Side-chain changes in a nanobody against a Xylanimonas VRR-NUC domain protein

The starting design was a 115-residue nanobody, modelled against a mostly helical surface of a VRR-NUC domain protein from Xylanimonas. None of these binders was made or tested; all structures and binding effects are predictions.

Target sequence: MNRDQYVAAVAKDMTERALQSQVEALMRETGWMFFHPADNRPNARGRVQSITAGYPDLHGVRRDREIYIELKRQNGRVSDAQKTWLHALEALGHEVHVFRPDDLLSGRILAALTGRITTETKD

Starting nanobody: EVQLVESGGGLVQTGDSLRLSCAASGSLSFVLLMAWFRQAPGKQRELVARVSINGSTYYADFAKVRFTISRDTAKQTVYLQMSSLRPEDTAVYYCAVLKVGSFYWGQGTQVTVSS

In silico complex, binder last:
Amino acid sequence: MNRDQYVAAVAKDMTERALQSQVEALMRETGWMFFHPADNRPNARGRVQSITAGYPDLHGVRRDREIYIELKRQNGRVSDAQKTWLHALEALGHEVHVFRPDDLLSGRILAALTGRITTETKD
Amino acid sequence: EVQLVESGGGLVQTGDSLRLSCAASGSLSFVLLMAWFRQAPGKQRELVARVSINGSTYYADFAKVRFTISRDTAKQTVYLQMSSLRPEDTAVYYCAVLKVGSFYWGQGTQVTVSS
Repeated sequence: MNRDQYVAAVAKDMTERALQSQVEALMRETGWMFFHPADNRPNARGRVQSITAGYPDLHGVRRDREIYIELKRQNGRVSDAQKTWLHALEALGHEVHVFRPDDLLSGRILAALTGRITTETKD
Repeated sequence: EVQLVESGGGLVQTGDSLRLSCAASGSLSFVLLMAWFRQAPGKQRELVARVSINGSTYYADFAKVRFTISRDTAKQTVYLQMSSLRPEDTAVYYCAVLKVGSFYWGQGTQVTVSS
């Protein structure tokens, strides 16, 4: 097993809860306030309540940015309800991401959270 | 920029126990997990066990009963306690650290289990 094969195997084994914990840790370390609006645990009927169906897993704010993040297992599908929310938020101009464990392991999530547009200013 | 130093390998007999240690140093920000791999002669390197930063563990099937991974966060050290060793456990054992965006191997320590 080479390095890339191992990293891919770790990505496949990572649960969504584990990914969320790591992304929340990265958000804290990079200066984000964030909210996890949905508890994915089933209610008494084994369901997530319909009013939160598909809403992104994390909503973060920083002095200069607002971000919405949907988290998935490596091979997890984005549901139709989730797509509806993500598309609506994107159409309103919000920054939206779907992140998976390989995005964490590669450093793509950290890069997105630091949001380095270079120190070059458009102002 | 992470350095990993394995120790504790050696020649032992079938049924013996052995404790491997791996000390990590250098730039240790954003560590996600630490792991042990092994590579037997003529085989590919394979995962033995890993421990995530929050303490969660995972074991390969061959290791589940006989091996225990643990971590000392104060010393940045990961251990592999191996018991009931068998000749098929003969391999070079490698420590690994997975950080956000980076992956590091140690140089390995030889474990040889005689019959």

Numbering runs sequentially along each chain, without an antibody scheme, and residues belong to the nanobody unless marked as the target's. In CDR1, Phe30 lay against target Leu26, Glu29 and Leu110, Leu32 against target Gln22 and Leu104, and Leu33 against target Val10. Arg50 of CDR2 formed a salt bridge with target Asp13. In CDR3, Leu98 and Val100 met target leucines, Gly101 made a backbone hydrogen bond with target Leu105, and Phe103 rested on target Arg3 and Tyr6. Framework residues reached target Met1 and Tyr6.

Trial 1 changed isoleucine 53 to threonine and phenylalanine 103 to glutamine. The variant was predicted to bind less avidly than the parent sequence, the best design so far. Ile53 had grazed target Gln22, and Phe103 had covered target Arg3 and Tyr6. The variant had no reliable pose, and neither change could be blamed alone.

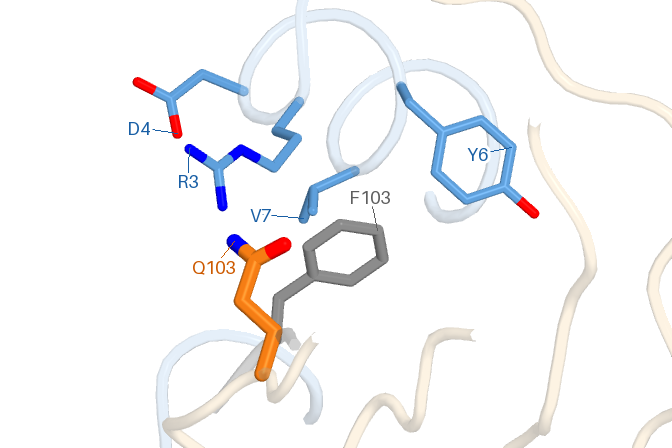
Phenylalanine 103 to glutamine near target Arg3, Asp4, Tyr6 and Val7, with the old side chain gray, the new one orange and target residues blue. Only one of the repeated predictions is pictured each time, with dashes for its possible hydrogen bonds; the text follows the consensus of the predictions, so the two can differ.

Trial 2 changed tyrosine 58 to histidine and phenylalanine 103 to aspartate. The pair was predicted to disfavor complex formation. Tyr58 in CDR2 had only brushed target Asp13. Replacing the ring beside target Tyr6 with a charge may have cost packing, but the variant's placement was uncertain.

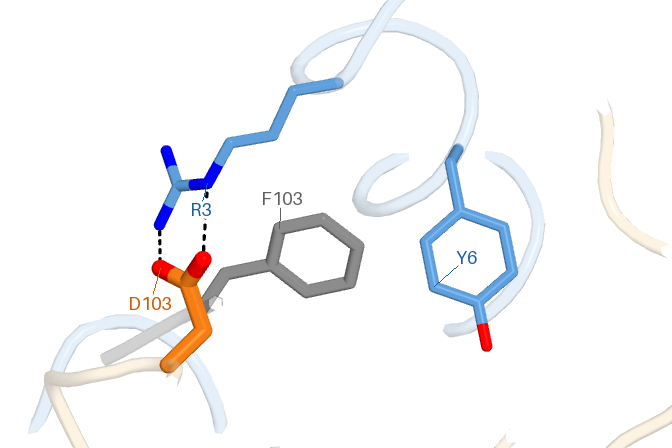
Phenylalanine 103 to aspartate, beside target Arg3 and Tyr6.

Trial 3 changed isoleucine 53 to glutamine. As modelled, the variant probably bound less strongly. No dependable pose emerged, and isoleucine's faint contact with target Gln22 did not explain the loss.

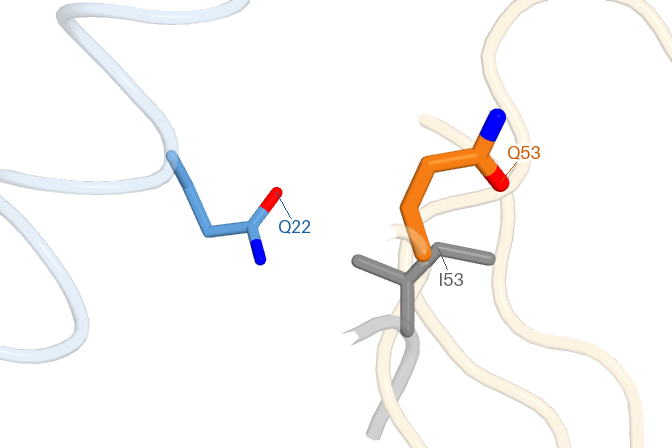
Isoleucine 53 to glutamine, near target Gln22.

Trial 4 changed serine 52 to tyrosine. The variant was expected to bind about as well as the parent sequence. This CDR2 serine had no stable target contact, and tyrosine only skimmed target Val10, Met14 and Gln22, apparently adding little. The starting design remained the parent.

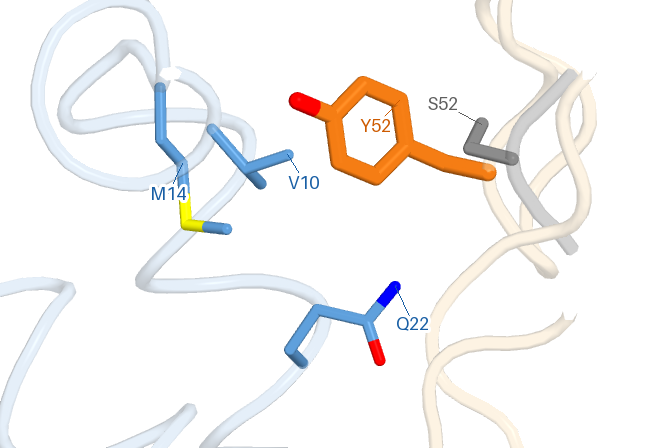
Serine 52 to tyrosine, near target Val10, Met14 and Gln22.

Trial 5 changed leucine 33 to glycine and phenylalanine 103 to serine. Together they were predicted to favor complex formation, and both were carried forward. Gly33 gave up target Val10 and lightly touched target Tyr6, while Ser103 kept only target Arg3. Ala35 and Ala96 gained packing against target Tyr6, and Arg50 against target Val10. Leu47 left target Tyr6, and Arg45 lost its backbone hydrogen bond to target Met1. The nanobody seemed to have reseated on the helix.

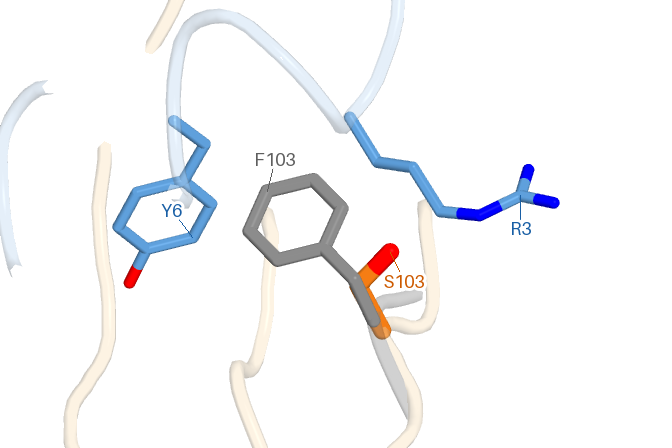
Phenylalanine 103 to serine, beside target Arg3 and Tyr6.

Trial 6 changed serine 52 to tyrosine in the new parent sequence. Predicted binding was much weaker. Serine still had no lasting contact, and the variant could not be placed reliably, so contacts left the result unexplained.

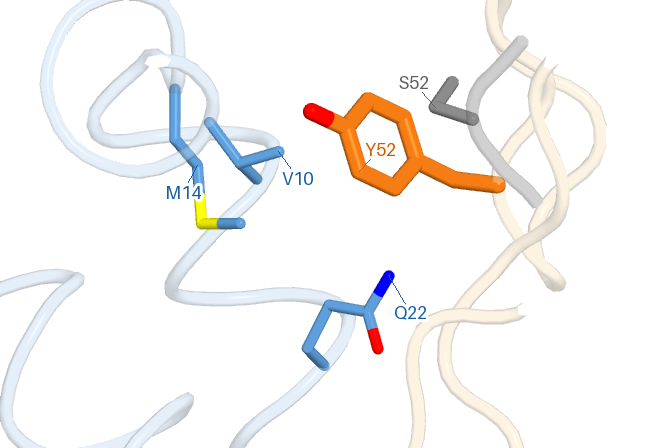
Serine 52 to tyrosine, with target Val10, Met14 and Gln22.

Trial 7 changed glycine 33 to phenylalanine and leucine 98 to phenylalanine. The variant was expected to bind far less avidly than the parent sequence. Gly33 had bordered target Tyr6, and Leu98 had fitted against target Tyr6, Val10 and Leu105. The added rings may have crowded this region, though no trustworthy pose showed how.

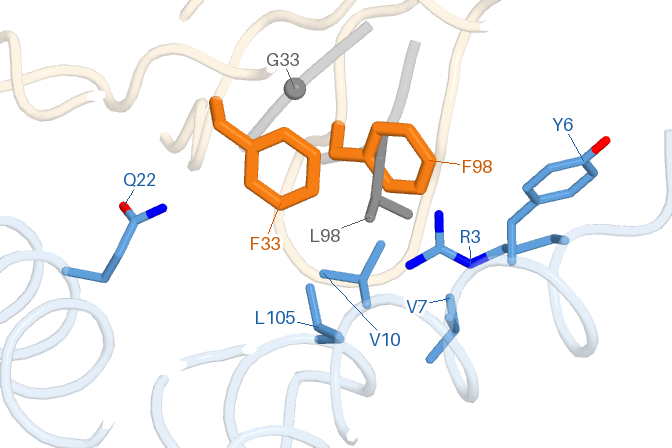
Leucine 98 and glycine 33 each to phenylalanine, with target residues including Tyr6, Val10 and Leu105.

Trial 8 changed only leucine 98 to phenylalanine. This was predicted to strongly disfavor complex formation. Leucine's contacts with target Tyr6, Val10 and Leu105 gave way to an uncertain pose, suggesting that the space suited a branched aliphatic chain better than a larger, flat ring.

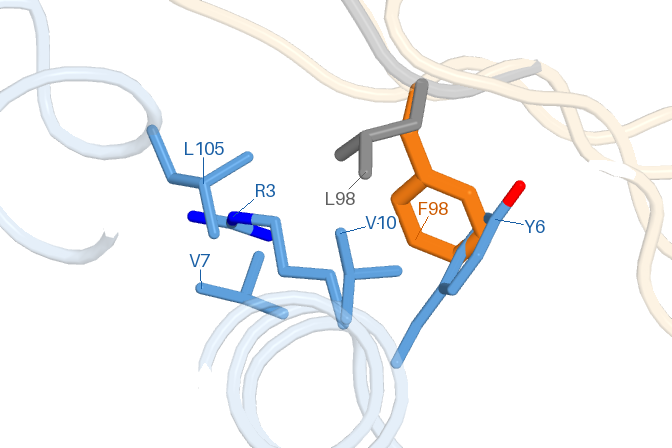
Leucine 98 to phenylalanine, overlaid on the parent's pose near target Tyr6, Val7, Val10 and Leu105.

Trial 9 changed arginine 50 to glutamine. By prediction, the variant bound much less strongly. Arginine had lain along target Val10 and paired with target Asp13. Shorter, neutral glutamine cannot make that salt bridge, which may explain why no settled pose appeared.

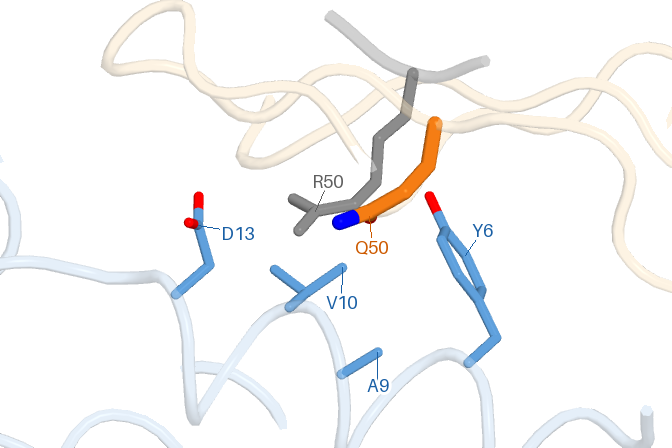
Arginine 50 to glutamine, near target Tyr6, Ala9, Val10 and Asp13.

Trial 10 changed alanine 35 to asparagine and arginine 50 to lysine. The variant was predicted to bind far less avidly than the parent sequence, and its pose was unresolved. Lysine kept the charge but perhaps lacked arginine's reach toward target Asp13, while asparagine may have crowded target Tyr6 where alanine had fitted. The effects could not be separated.

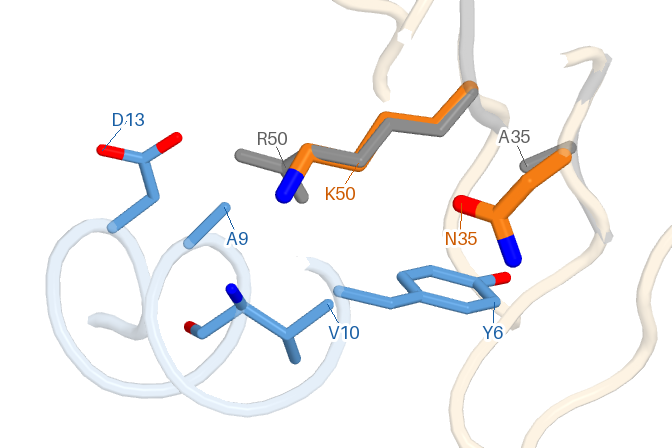
Arginine 50 to lysine and alanine 35 to asparagine, overlaid on the parent's pose near target Tyr6, Val10 and Asp13.

Trial 11 changed phenylalanine 30 to aspartate. This was computed to disfavor complex formation heavily. The ring had rested on target Leu26 and Glu29, and the variant found no convincing placement. Aspartate would offer little to the leucine and could repel the glutamate.

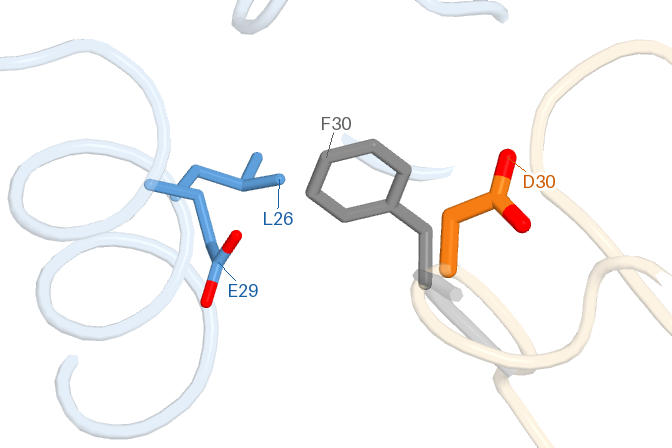
Phenylalanine 30 to aspartate, overlaid on the parent's pose beside target Leu26 and Glu29.

Trial 12 changed leucine 32 to threonine and arginine 50 to glutamate. The variant was expected to bind much less strongly, and it lacked a reliable pose. Threonine offered less nonpolar surface to target Gln22 and Leu104, and glutamate put a like charge where arginine had met target Asp13. Either could have contributed.

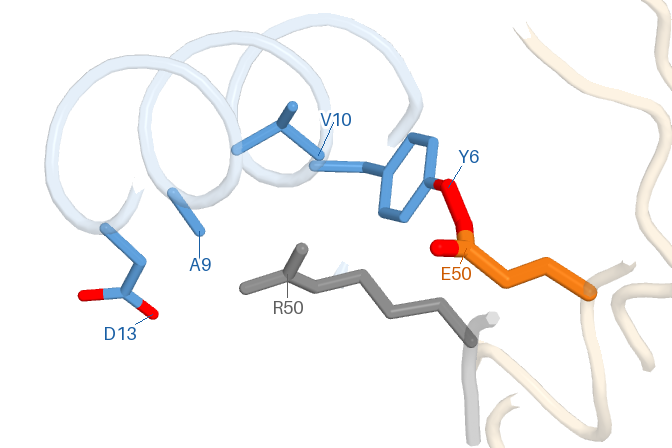
Arginine 50 to glutamate, near target Tyr6, Ala9, Val10 and Asp13.

Trial 13 changed serine 103 to phenylalanine. The variant was predicted to bind far more avidly than the parent sequence, and replaced it. Serine had reached only target Arg3, whereas the restored ring also covered target Tyr6, plausibly adding aromatic packing. Phe30 gained target Ala25, Leu32 gained target Leu105, and Phe37 gained target Asn2, while Arg50 left target Val10 and Ala96 left target Tyr6. This pointed to Gly33 as the source of the gain in trial 5.

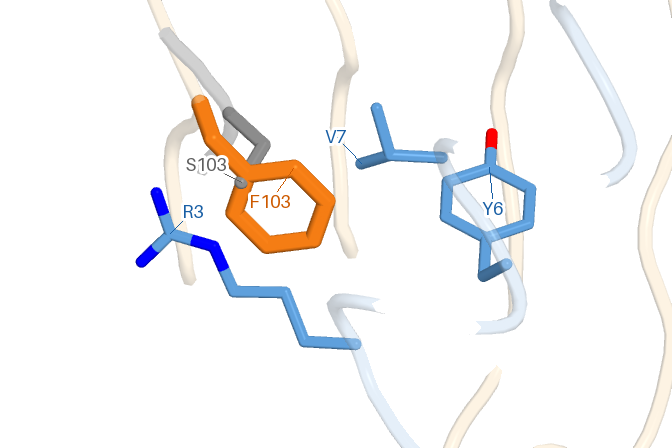
Serine 103 to phenylalanine, beside target Arg3, Tyr6 and Val7.

Trial 14 changed phenylalanine 30 to aspartate in this parent sequence. The change was predicted to strongly disfavor complex formation. The ring had spanned target Ala25, Leu26 and Glu29, but aspartate held no stable contact. Leu32 also lost target Leu104, and Val100 lost target Leu110, suggesting that Phe30 helped seat its neighbors.

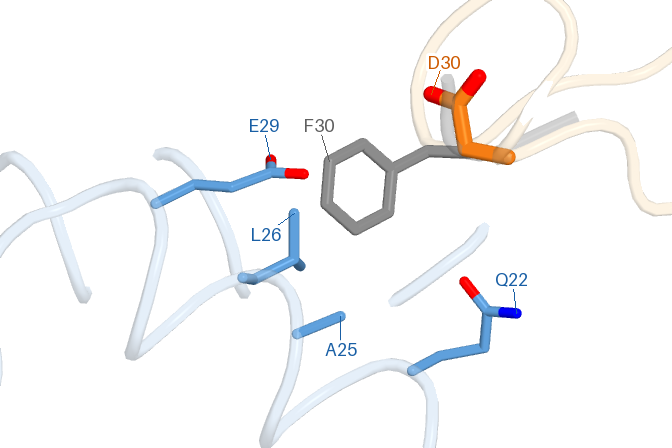
Phenylalanine 30 to aspartate, near target Gln22, Ala25, Leu26 and Glu29.

Trial 15 changed glycine 33 to valine and methionine 34 to isoleucine. As modelled, the variant probably bound about as strongly, and it was not kept. Val33 brushed target Val10 as well as target Tyr6, while Ile34 lost methionine's faint contact with that tyrosine. Arg45 regained its backbone bond to target Met1, perhaps offsetting packing lost by Phe30, Leu32 and Ala35.

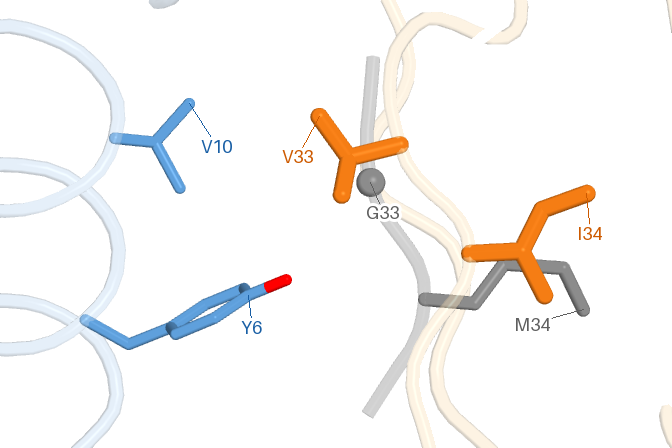
Glycine 33 to valine and methionine 34 to isoleucine, near target Tyr6 and Val10.

Trial 16 changed serine 52 to tyrosine. The variant was expected to bind far less avidly than the parent sequence. Unlike the unengaged serine, tyrosine pressed against target Val10 and hydrogen-bonded to target Asp13, so its contacts did not explain the loss. The parent in trial 4 differed only in having Leu33, implying that tolerance for Tyr52 depended on position 33.

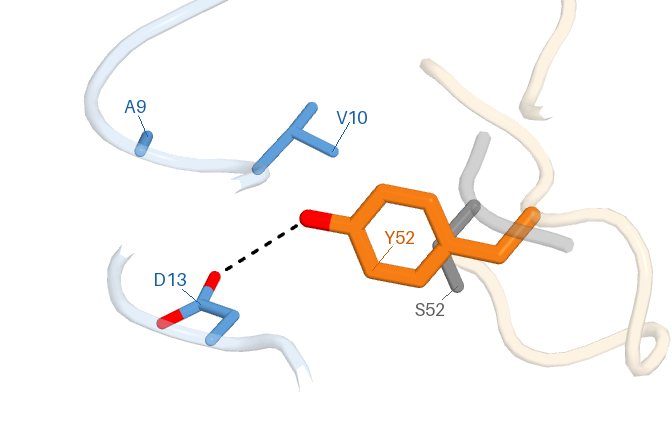
Serine 52 to tyrosine, near target Ala9, Val10 and Asp13.

Trial 17 changed leucine 98 to phenylalanine. This was predicted to disfavor complex formation sharply. Leucine had nestled among target Tyr6, Val7, Val10 and Leu105, and the variant had no dependable pose, again suggesting a poor fit for the ring.

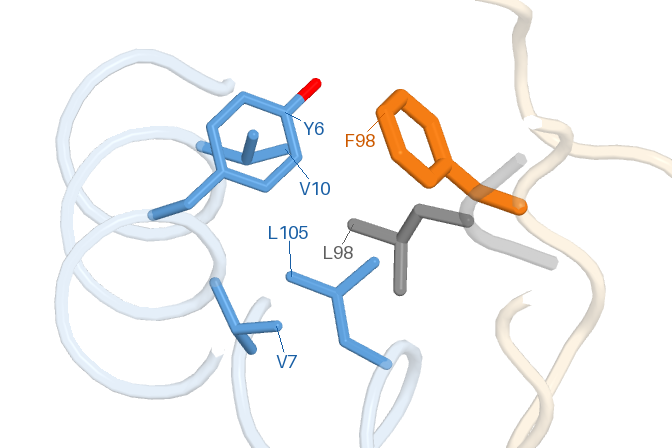
Leucine 98 to phenylalanine, among target Tyr6, Val7, Val10 and Leu105.

The best design came from trial 13 and differed from the start only by leucine 33 to glycine. Its interface was modelled with confidence, and its predicted binding was far stronger than the starting design's.

Final nanobody: EVQLVESGGGLVQTGDSLRLSCAASGSLSFVLGMAWFRQAPGKQRELVARVSINGSTYYADFAKVRFTISRDTAKQTVYLQMSSLRPEDTAVYYCAVLKVGSFYWGQGTQVTVSS

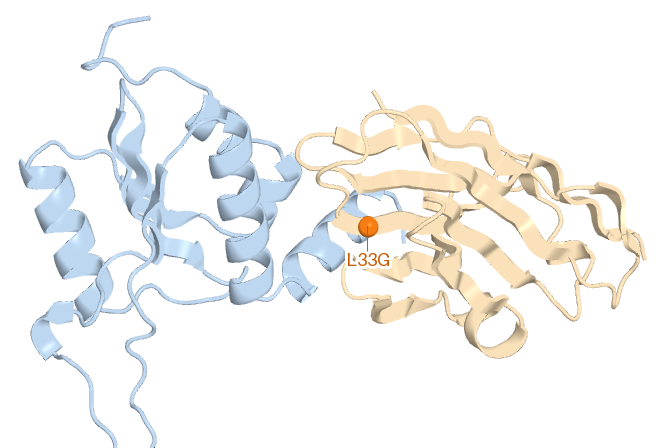
The final complex, with the target pale blue, the nanobody pale orange and the changed position 33 marked by orange spheres.

The predictions favored a largely nonpolar binding face with a well-placed positive charge. That meant an aromatic ring at 30 against target Ala25, Leu26 and Glu29, another at 103 against target Arg3 and Tyr6, leucine at 98 among target Tyr6, Val7, Val10 and Leu105, and arginine at 50 opposite target Asp13. Leu32, Ala35, Phe37, Val100 and the Gly101 backbone added contacts, though none was varied alone. At 33, glycine was preferred to leucine, perhaps because it left room for the target helix, and valine was tolerated alongside Ile34. The predictions argued against aspartate at 30, glutamine at 50 or 53, phenylalanine at 98, serine at 103, and tyrosine at 52 when Gly33 was present.